# A nanobody against an FMN reductase from Armatimonas

The surface that this nanobody covered on the Armatimonas FMN reductase consisted of an exposed β-strand and the helices on either side. Structures and outcomes alike were computed here, and no affinity was ever measured.

Target sequence: MRHVTLIATSLDTSSKSQLLARHAATLLAERGIAHTLLDLRDSPELAEPLKQATHVIFAVPIYNYDVNAAAKQVIEDHGDALEGKTVGFLCQAGGQRSYMSILSFANALMLDFRCWIVPRFVYATGNDFDGDTPGENIRHRVAELVDSLLKGTP

Starting nanobody sequence: EVQLVESGGGLVQPGGSLRLSCAASGFTVSTYNIAWFRQAPGKEREGVSGIHSGYDLTYYADSVKGRFTISSDNAKNTVYLQMNSLRPEDTAVYYCARTKRRIVYSTAPGFYDYWGKGTLVTVSS

Modelled complex:
Amino acid sequence: MRHVTLIATSLDTSSKSQLLARHAATLLAERGIAHTLLDLRDSPELAEPLKQATHVIFAVPIYNYDVNAAAKQVIEDHGDALEGKTVGFLCQAGGQRSYMSILSFANALMLDFRCWIVPRFVYATGNDFDGDTPGENIRHRVAELVDSLLKGTP
Amino acid sequence: EVQLVESGGGLVQPGGSLRLSCAASGFTVSTYNIAWFRQAPGKEREGVSGIHSGYDLTYYADSVKGRFTISSDNAKNTVYLQMNSLRPEDTAVYYCARTKRRIVYSTAPGFYDYWGKGTLVTVSS
Repeated sequence: MRHVTLIATSLDTSSKSQLLARHAATLLAERGIAHTLLDLRDSPELAEPLKQATHVIFAVPIYNYDVNAAAKQVIEDHGDALEGKTVGFLCQAGGQRSYMSILSFANALMLDFRCWIVPRFVYATGNDFDGDTPGENIRHRVAELVDSLLKGTP
Repeated sequence: EVQLVESGGGLVQPGGSLRLSCAASGFTVSTYNIAWFRQAPGKEREGVSGIHSGYDLTYYADSVKGRFTISSDNAKNTVYLQMNSLRPEDTAVYYCARTKRRIVYSTAPGFYDYWGKGTLVTVSS
């Protein structure tokens, strides 16, 4: 049975990557897909939710052209639990210049843990939000990611 | 001493309404996801609705959307499930449950660590 584990990785209360994860969870609920939402600010236990997952969505802030350190720590500590799983990304950044920065994290997942990387990702900046509300364009892109995640394990 | 006590179950005719209450003690409801599950005879326990008032988050199973409303009264440390337009297929034991620590929410019963004893709802003519 499919189970999607969503992990919001930002430790910063001002980061909007959590809002992307919440929207993706709403879409999974609408599609009747079992899922669990975790936020690293809560210091959750990760082993059991990752073991149960068939699919993982990382919602990450982009810092210094890479994912945040906490996201990297997840795969350092729990990469074996990610082995062979289908992975998608929801990225939030300050500007457009960093849009390719998720690829190093995706590469590590693919090569070290044989993850199946969904061949699209979401990249949002502050202009994609109205306050704490994801705008229509980014909500559409999140829906495309979720649908791709659910359709495709190659 | 974490406890969850359900009340408000009973016998109701189709189209009727009931309000279930989940009174919590030993923790603050606003810091956890509190969910209602139900189990009909011979069926697996299924998620109905949940609320995490700390994240301003509610969710509903598709089968109950538009008919059921979940809410919390944080001053009373209590979660409610208002059930309207009840149908015979809503007949079940309804359980209130709390997520394991530090989960925003989950649709899987295995991620809930404290459960109430349940309250029976029967929808029948």

Numbering runs sequentially along each chain and follows no antibody scheme. In the starting model, binder residues 103 to 107 of CDR3 lay along the target strand from His35 to Asp39, pairing with it through backbone hydrogen bonds. On one flank, the binder's Tyr55 met the target's Arg22. On the other, its Phe111 rested against the target's Glu48, Pro49 and Gln52. Each design was made from the running best and compared with it.

## Design 1

Mutating asparagine 33 to serine in CDR1 increased predicted affinity. Neither side chain held a steady contact with the target, although a salt bridge appeared elsewhere, between the binder's framework Lys65 and the target's Glu30. The smaller residue may have acted indirectly, by letting the loops settle differently. This became the running best.

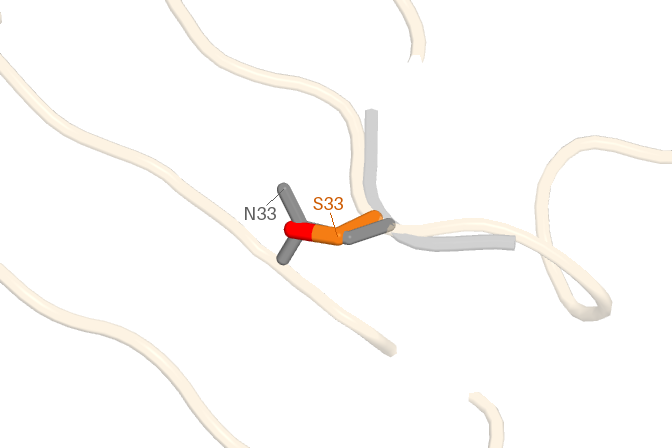
Asparagine 33 to serine, with the old side chain in gray and the new in orange; target residues, blue in these close-ups, are too distant to appear. In every panel, a dashed line is a polar contact in that particular model; the discussion ignores those that don't recur across predictions.

## Design 2

With arginine 102 to glutamine and valine 104 to tryptophan, both in CDR3, predicted affinity fell steeply. Arg102 had lain against the target's Asp42 and Pro44. Val104 had paired its backbone with the target's Leu37 while touching Leu37, Leu38 and Asp39. The model could not place the mutant with confidence. A bulky indole may not fit where valine did, but the two mutations were not separated.

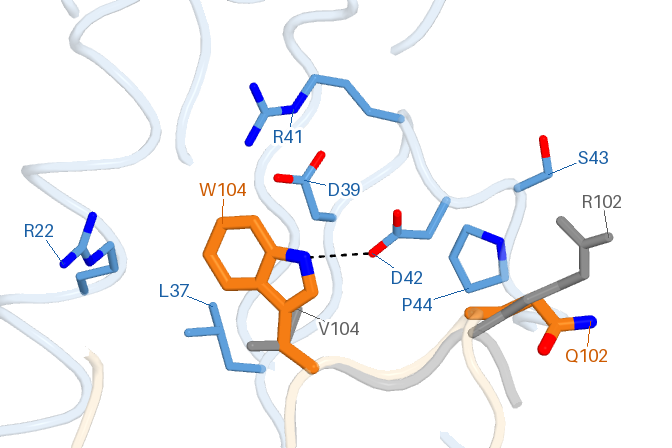
Valine 104 to tryptophan and arginine 102 to glutamine, near target Leu37, Asp39, Asp42 and Pro44.

## Design 3

Lysine 100 to tyrosine and valine 104 to tyrosine made the nanobody far less likely to bind, by the model. Again no reliable pose emerged. Replacing Lys100 removed the charge behind a CDR3 salt bridge to the target's Glu48, while position 104 once more received a large ring. Either could have been responsible.

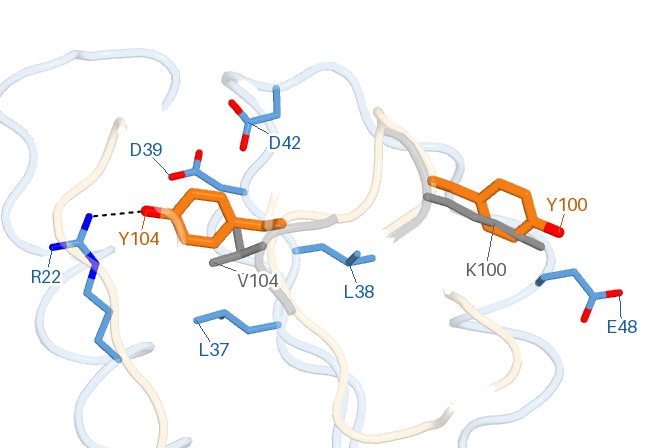
Valine 104 to tyrosine and lysine 100 to tyrosine, near target Leu37, Leu38, Asp39 and Glu48.

## Design 4

Threonine 99 to isoleucine and tyrosine 105 to threonine, both in CDR3, made the modelled interaction much stronger. Position 99 had no steady target contact before or after. Tyr105 had packed against the target's Ala25, His35 and Leu37 and hydrogen-bonded to His35, whereas Thr105 kept only the backbone pairing with Leu37.

Elsewhere, the binder's Thr107 and Phe111 gained packing on the target's Ala34 and Thr36, respectively. Binder Tyr55 lost its hydrogen bonds to target Arg22 and Asp42, and binder Lys65 traded its salt bridge for a hydrogen bond to the backbone of Glu30. Both new residues are β-branched and favor extended backbone, so they may have steadied the loop, though neither can be credited alone. Both were carried forward.

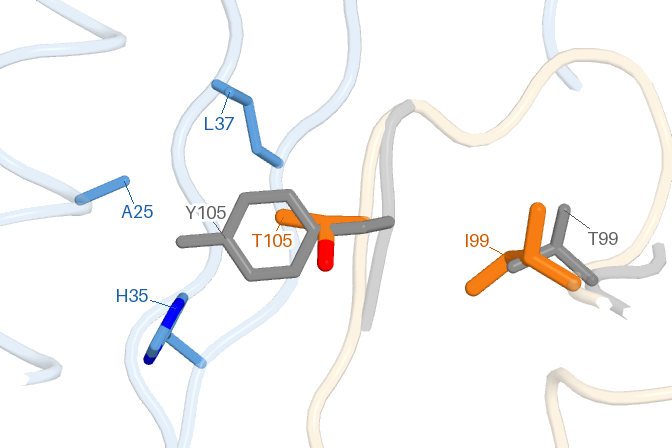
Tyrosine 105 to threonine and threonine 99 to isoleucine, with target Ala25, His35 and Leu37.

## Design 5

The modelled interface deteriorated with tyrosine 55 to methionine in CDR2 and phenylalanine 111 to glutamate in CDR3. Methionine still leaned on the target's Arg22. Glu111, however, replaced the ring's packing against the target's Thr36, Glu48 and Pro49 with a hydrogen bond to Gln52. Giving up nonpolar contact and bringing a negative charge near Glu48 plausibly contributed.

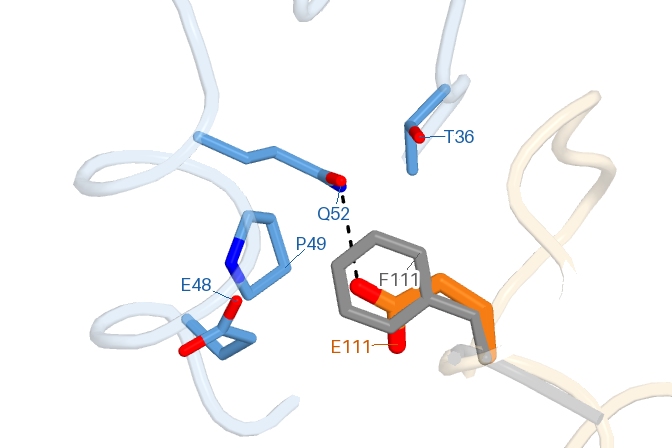
Phenylalanine 111 to glutamate, among target Thr36, Glu48, Pro49 and Gln52.

## Design 6

Threonine 105 to glycine, on its own, sharply decreased predicted affinity. The backbone bond to the target's Leu37 survived. The binder's Tyr55 even regained a backbone hydrogen bond to target Arg22, and its Val104 touched target Asp39 again, so the contacts do not explain the loss. Glycine's flexibility probably made the paired strand harder to hold in shape.

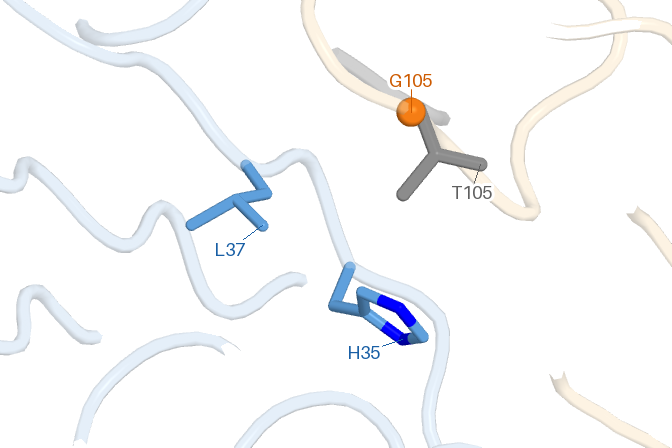
Threonine 105 to glycine, beside target His35 and Leu37.

## Design 7

When leucine 57 to valine in CDR2 was combined with threonine 105 to glutamine, the modelled interaction became much weaker. Leu57 had packed against the target's Arg22, and the shorter valine made no steady contact. Gln105 kept the backbone pairing with target Leu37 and added a hydrogen bond to His35, which did not rescue the design.

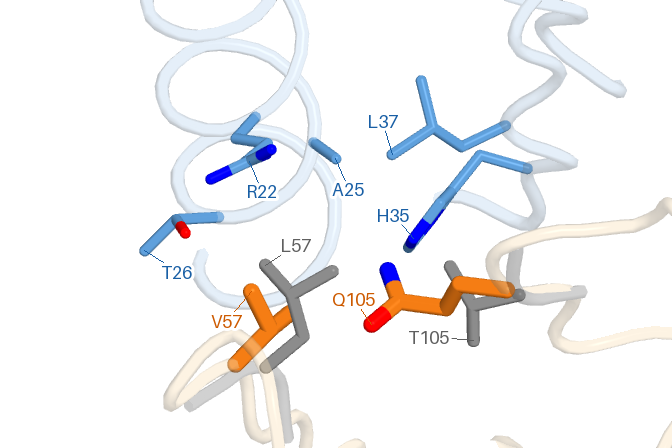
Threonine 105 to glutamine and leucine 57 to valine, with target Arg22, His35 and Leu37.

## Design 8

Serine 106 to threonine and phenylalanine 111 to tyrosine lowered predicted affinity. Thr106 preserved serine's hydrogen bond and packing with the target's Thr36 and added a bond to the backbone of His35. Next door, binder Thr105 began to pack on target Leu37. Tyr111 stayed on the target's Pro49 and bonded to Gln52, but lost its packing on Thr36 and Glu48. As with glutamate, a polar group at 111 may have been a poor exchange for the seating of the plain ring.

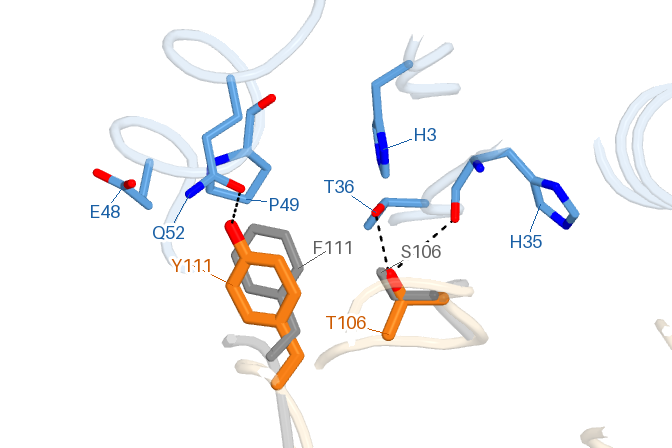
Phenylalanine 111 to tyrosine and serine 106 to threonine, near target His35, Thr36, Glu48, Pro49 and Gln52.

## Design 9

Predicted affinity fell heavily with tyrosine 59 to methionine in CDR2 and valine 104 to tyrosine. Tyr59 had rested on the target's Ala29, and Val104 on its Leu37 and Leu38, but the mutant had no trustworthy pose. Every aromatic placed at 104 had now ended this way. That suggests too little room, although each came with a second mutation.

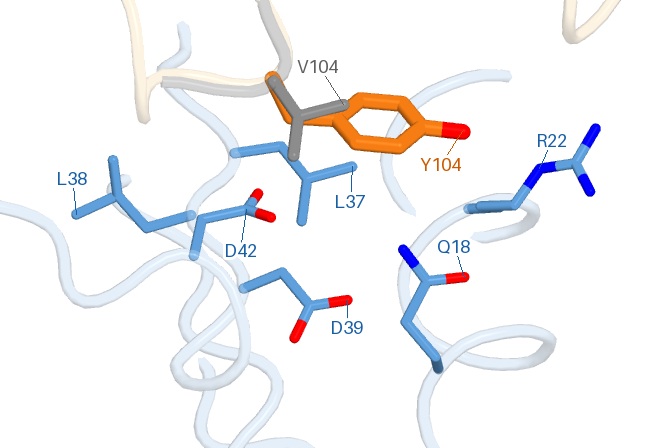
Valine 104 to tyrosine, near target Arg22, Leu37, Leu38 and Asp39.

## Design 10

Tyrosine 55 to leucine with threonine 107 to aspartate left the nanobody much less likely to bind, by the model. Leu55 still touched the target's Arg22. Asp107 retained the hydrogen bonds to the backbone of target His35 and the contact with Ala34, losing only the packing on His35. So small a change in contacts hardly accounts for the result. A charge against the strand, or the loss of the ring beside Arg22, may have been costly.

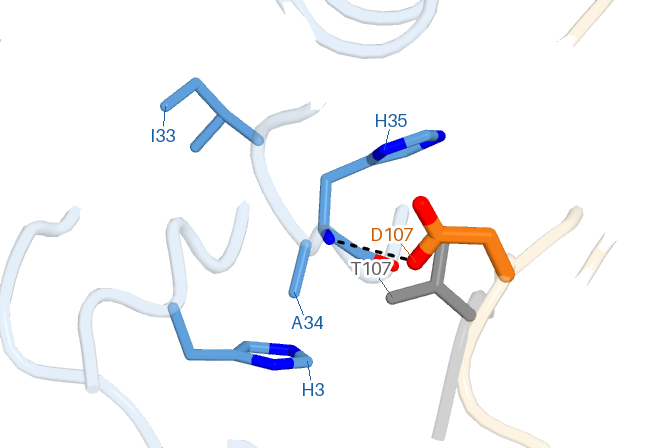
Threonine 107 to aspartate, beside target His3, Ala34 and His35.

## Design 11

Leucine 57 to valine, this time alone, greatly weakened the modelled interaction. The contact with the target's Arg22 vanished again, suggesting that leucine's extra reach mattered. This mutation could have accounted for the loss in design 7, leaving the effect of glutamine at 105 unresolved.

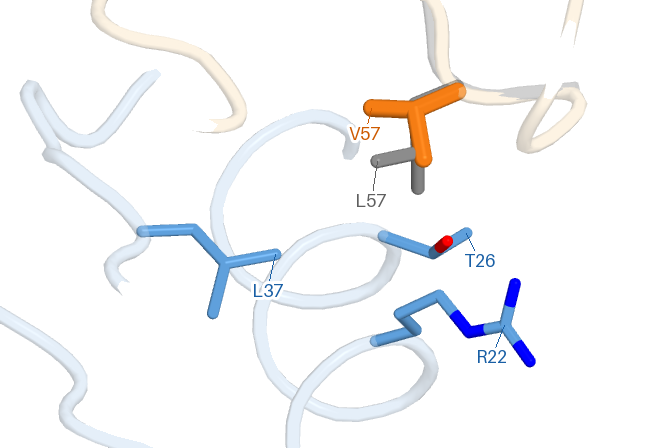
Leucine 57 to valine, near target Arg22, Thr26 and Leu37.

## Design 12

With arginine 102 to alanine and alanine 108 to leucine in CDR3, the modelled interface improved. Ala102 gave up arginine's contact with the target's Ser43 but stayed against Asp42 and Pro44, so the long charged side chain seemed dispensable. Ala108 had only grazed the target's His3 and Gln52, and leucine packed against both. Filling that gap may have helped, although the mutations were not tested apart. This design became the running best.

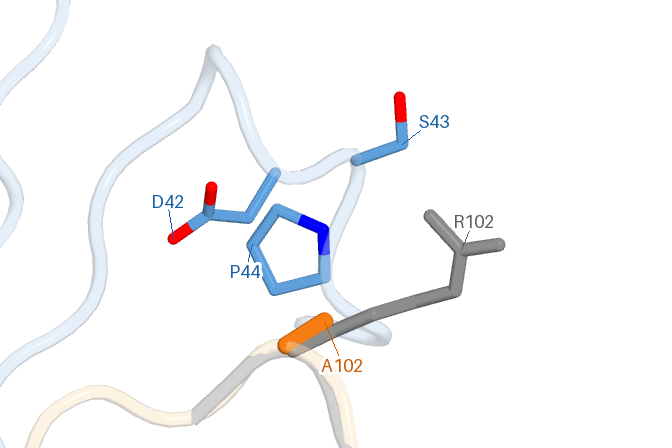
Arginine 102 to alanine, against target Asp42, Ser43 and Pro44.

## Design 13

Serine 106 to histidine together with threonine 107 to histidine brought a large decrease in predicted affinity. The small hydroxyl-bearing residues had fitted against the target's Ala34, His35 and Thr36, hydrogen-bonding to the last two. The mutant could not be confidently positioned, perhaps because the imidazole rings crowded the paired strands.

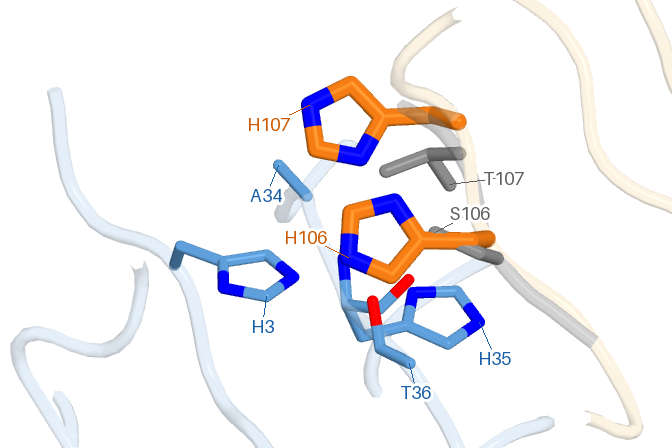
Serine 106 to histidine and threonine 107 to histidine, laid onto the earlier design's pose beside target Ala34, His35 and Thr36.

## Design 14

Serine 106 to threonine and leucine 108 to asparagine left predicted affinity essentially unchanged. Thr106 again added a hydrogen bond to the backbone of the target's His35. Asn108 exchanged packing on the target's His3 and Gln52 for a bond to Gln52. Both mutations may have been tolerated, or their effects may have cancelled. Neither was kept.

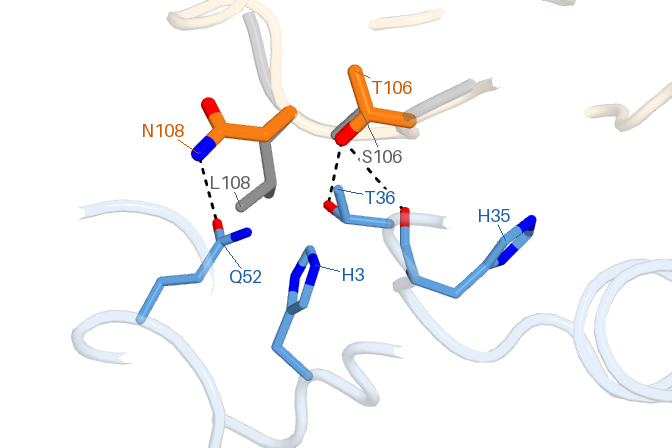
Serine 106 to threonine and leucine 108 to asparagine, with target His3, His35, Thr36 and Gln52.

## Design 15

After threonine 58 to asparagine in CDR2, the modelled interaction was about as strong as before. Both side chains only brushed the target's Ala29, consistent with a position on the margin of the interface. The running best stood.

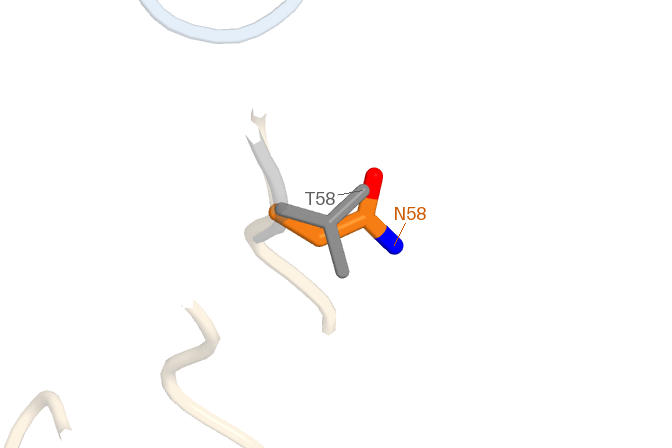
Threonine 58 to asparagine, with no target residue near enough to be drawn.

## What the predictions favor

Design 12 was the best overall, with a confidently modelled interface and far higher predicted affinity than the starting nanobody. It carried Ser33, Ile99, Ala102, Thr105 and Leu108.

Final sequence: EVQLVESGGGLVQPGGSLRLSCAASGFTVSTYSIAWFRQAPGKEREGVSGIHSGYDLTYYADSVKGRFTISSDNAKNTVYLQMNSLRPEDTAVYYCARIKRAIVTSTLPGFYDYWGKGTLVTVSS

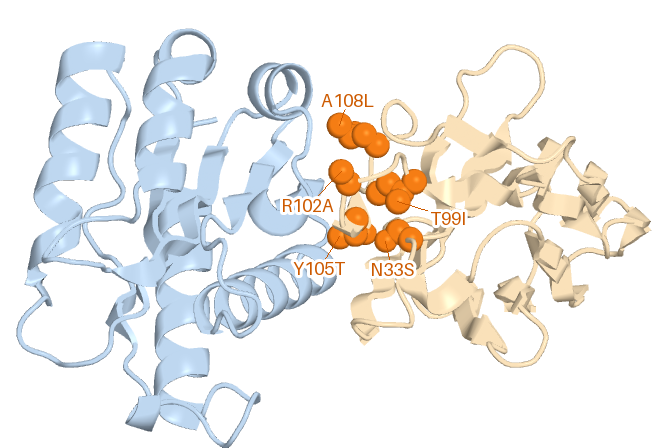
The whole final complex, with the target in pale blue, the binder in pale orange and the side chains that differ from the start as orange spheres.

Above all, the predictions favored a CDR3 that paired with the target's His35 to Leu37 through compact residues: valine at 104, threonine at 105, serine or perhaps threonine at 106, and threonine at 107. Beside them, the binder's Ile103 covered target Leu38, alanine sufficed at 102, and position 108 accepted leucine or, alongside Thr106, asparagine.

On the flanks, the model preferred an unsubstituted phenyl ring at binder position 111, against the target's Glu48 and Pro49, and leucine at 57, long enough to reach target Arg22. Binder Tyr55, Tyr59 and Lys100 were replaced only in paired mutations, all with lower predicted affinity, so keeping them is the cautious choice.

The clearest things to avoid were glycine at 105 and valine at 57. Paired mutations also argued against aromatics at 104, histidines at 106 and 107, aspartate at 107 and polar groups at 111. An extra hydrogen bond was, by itself, a poor guide to predicted affinity on this surface.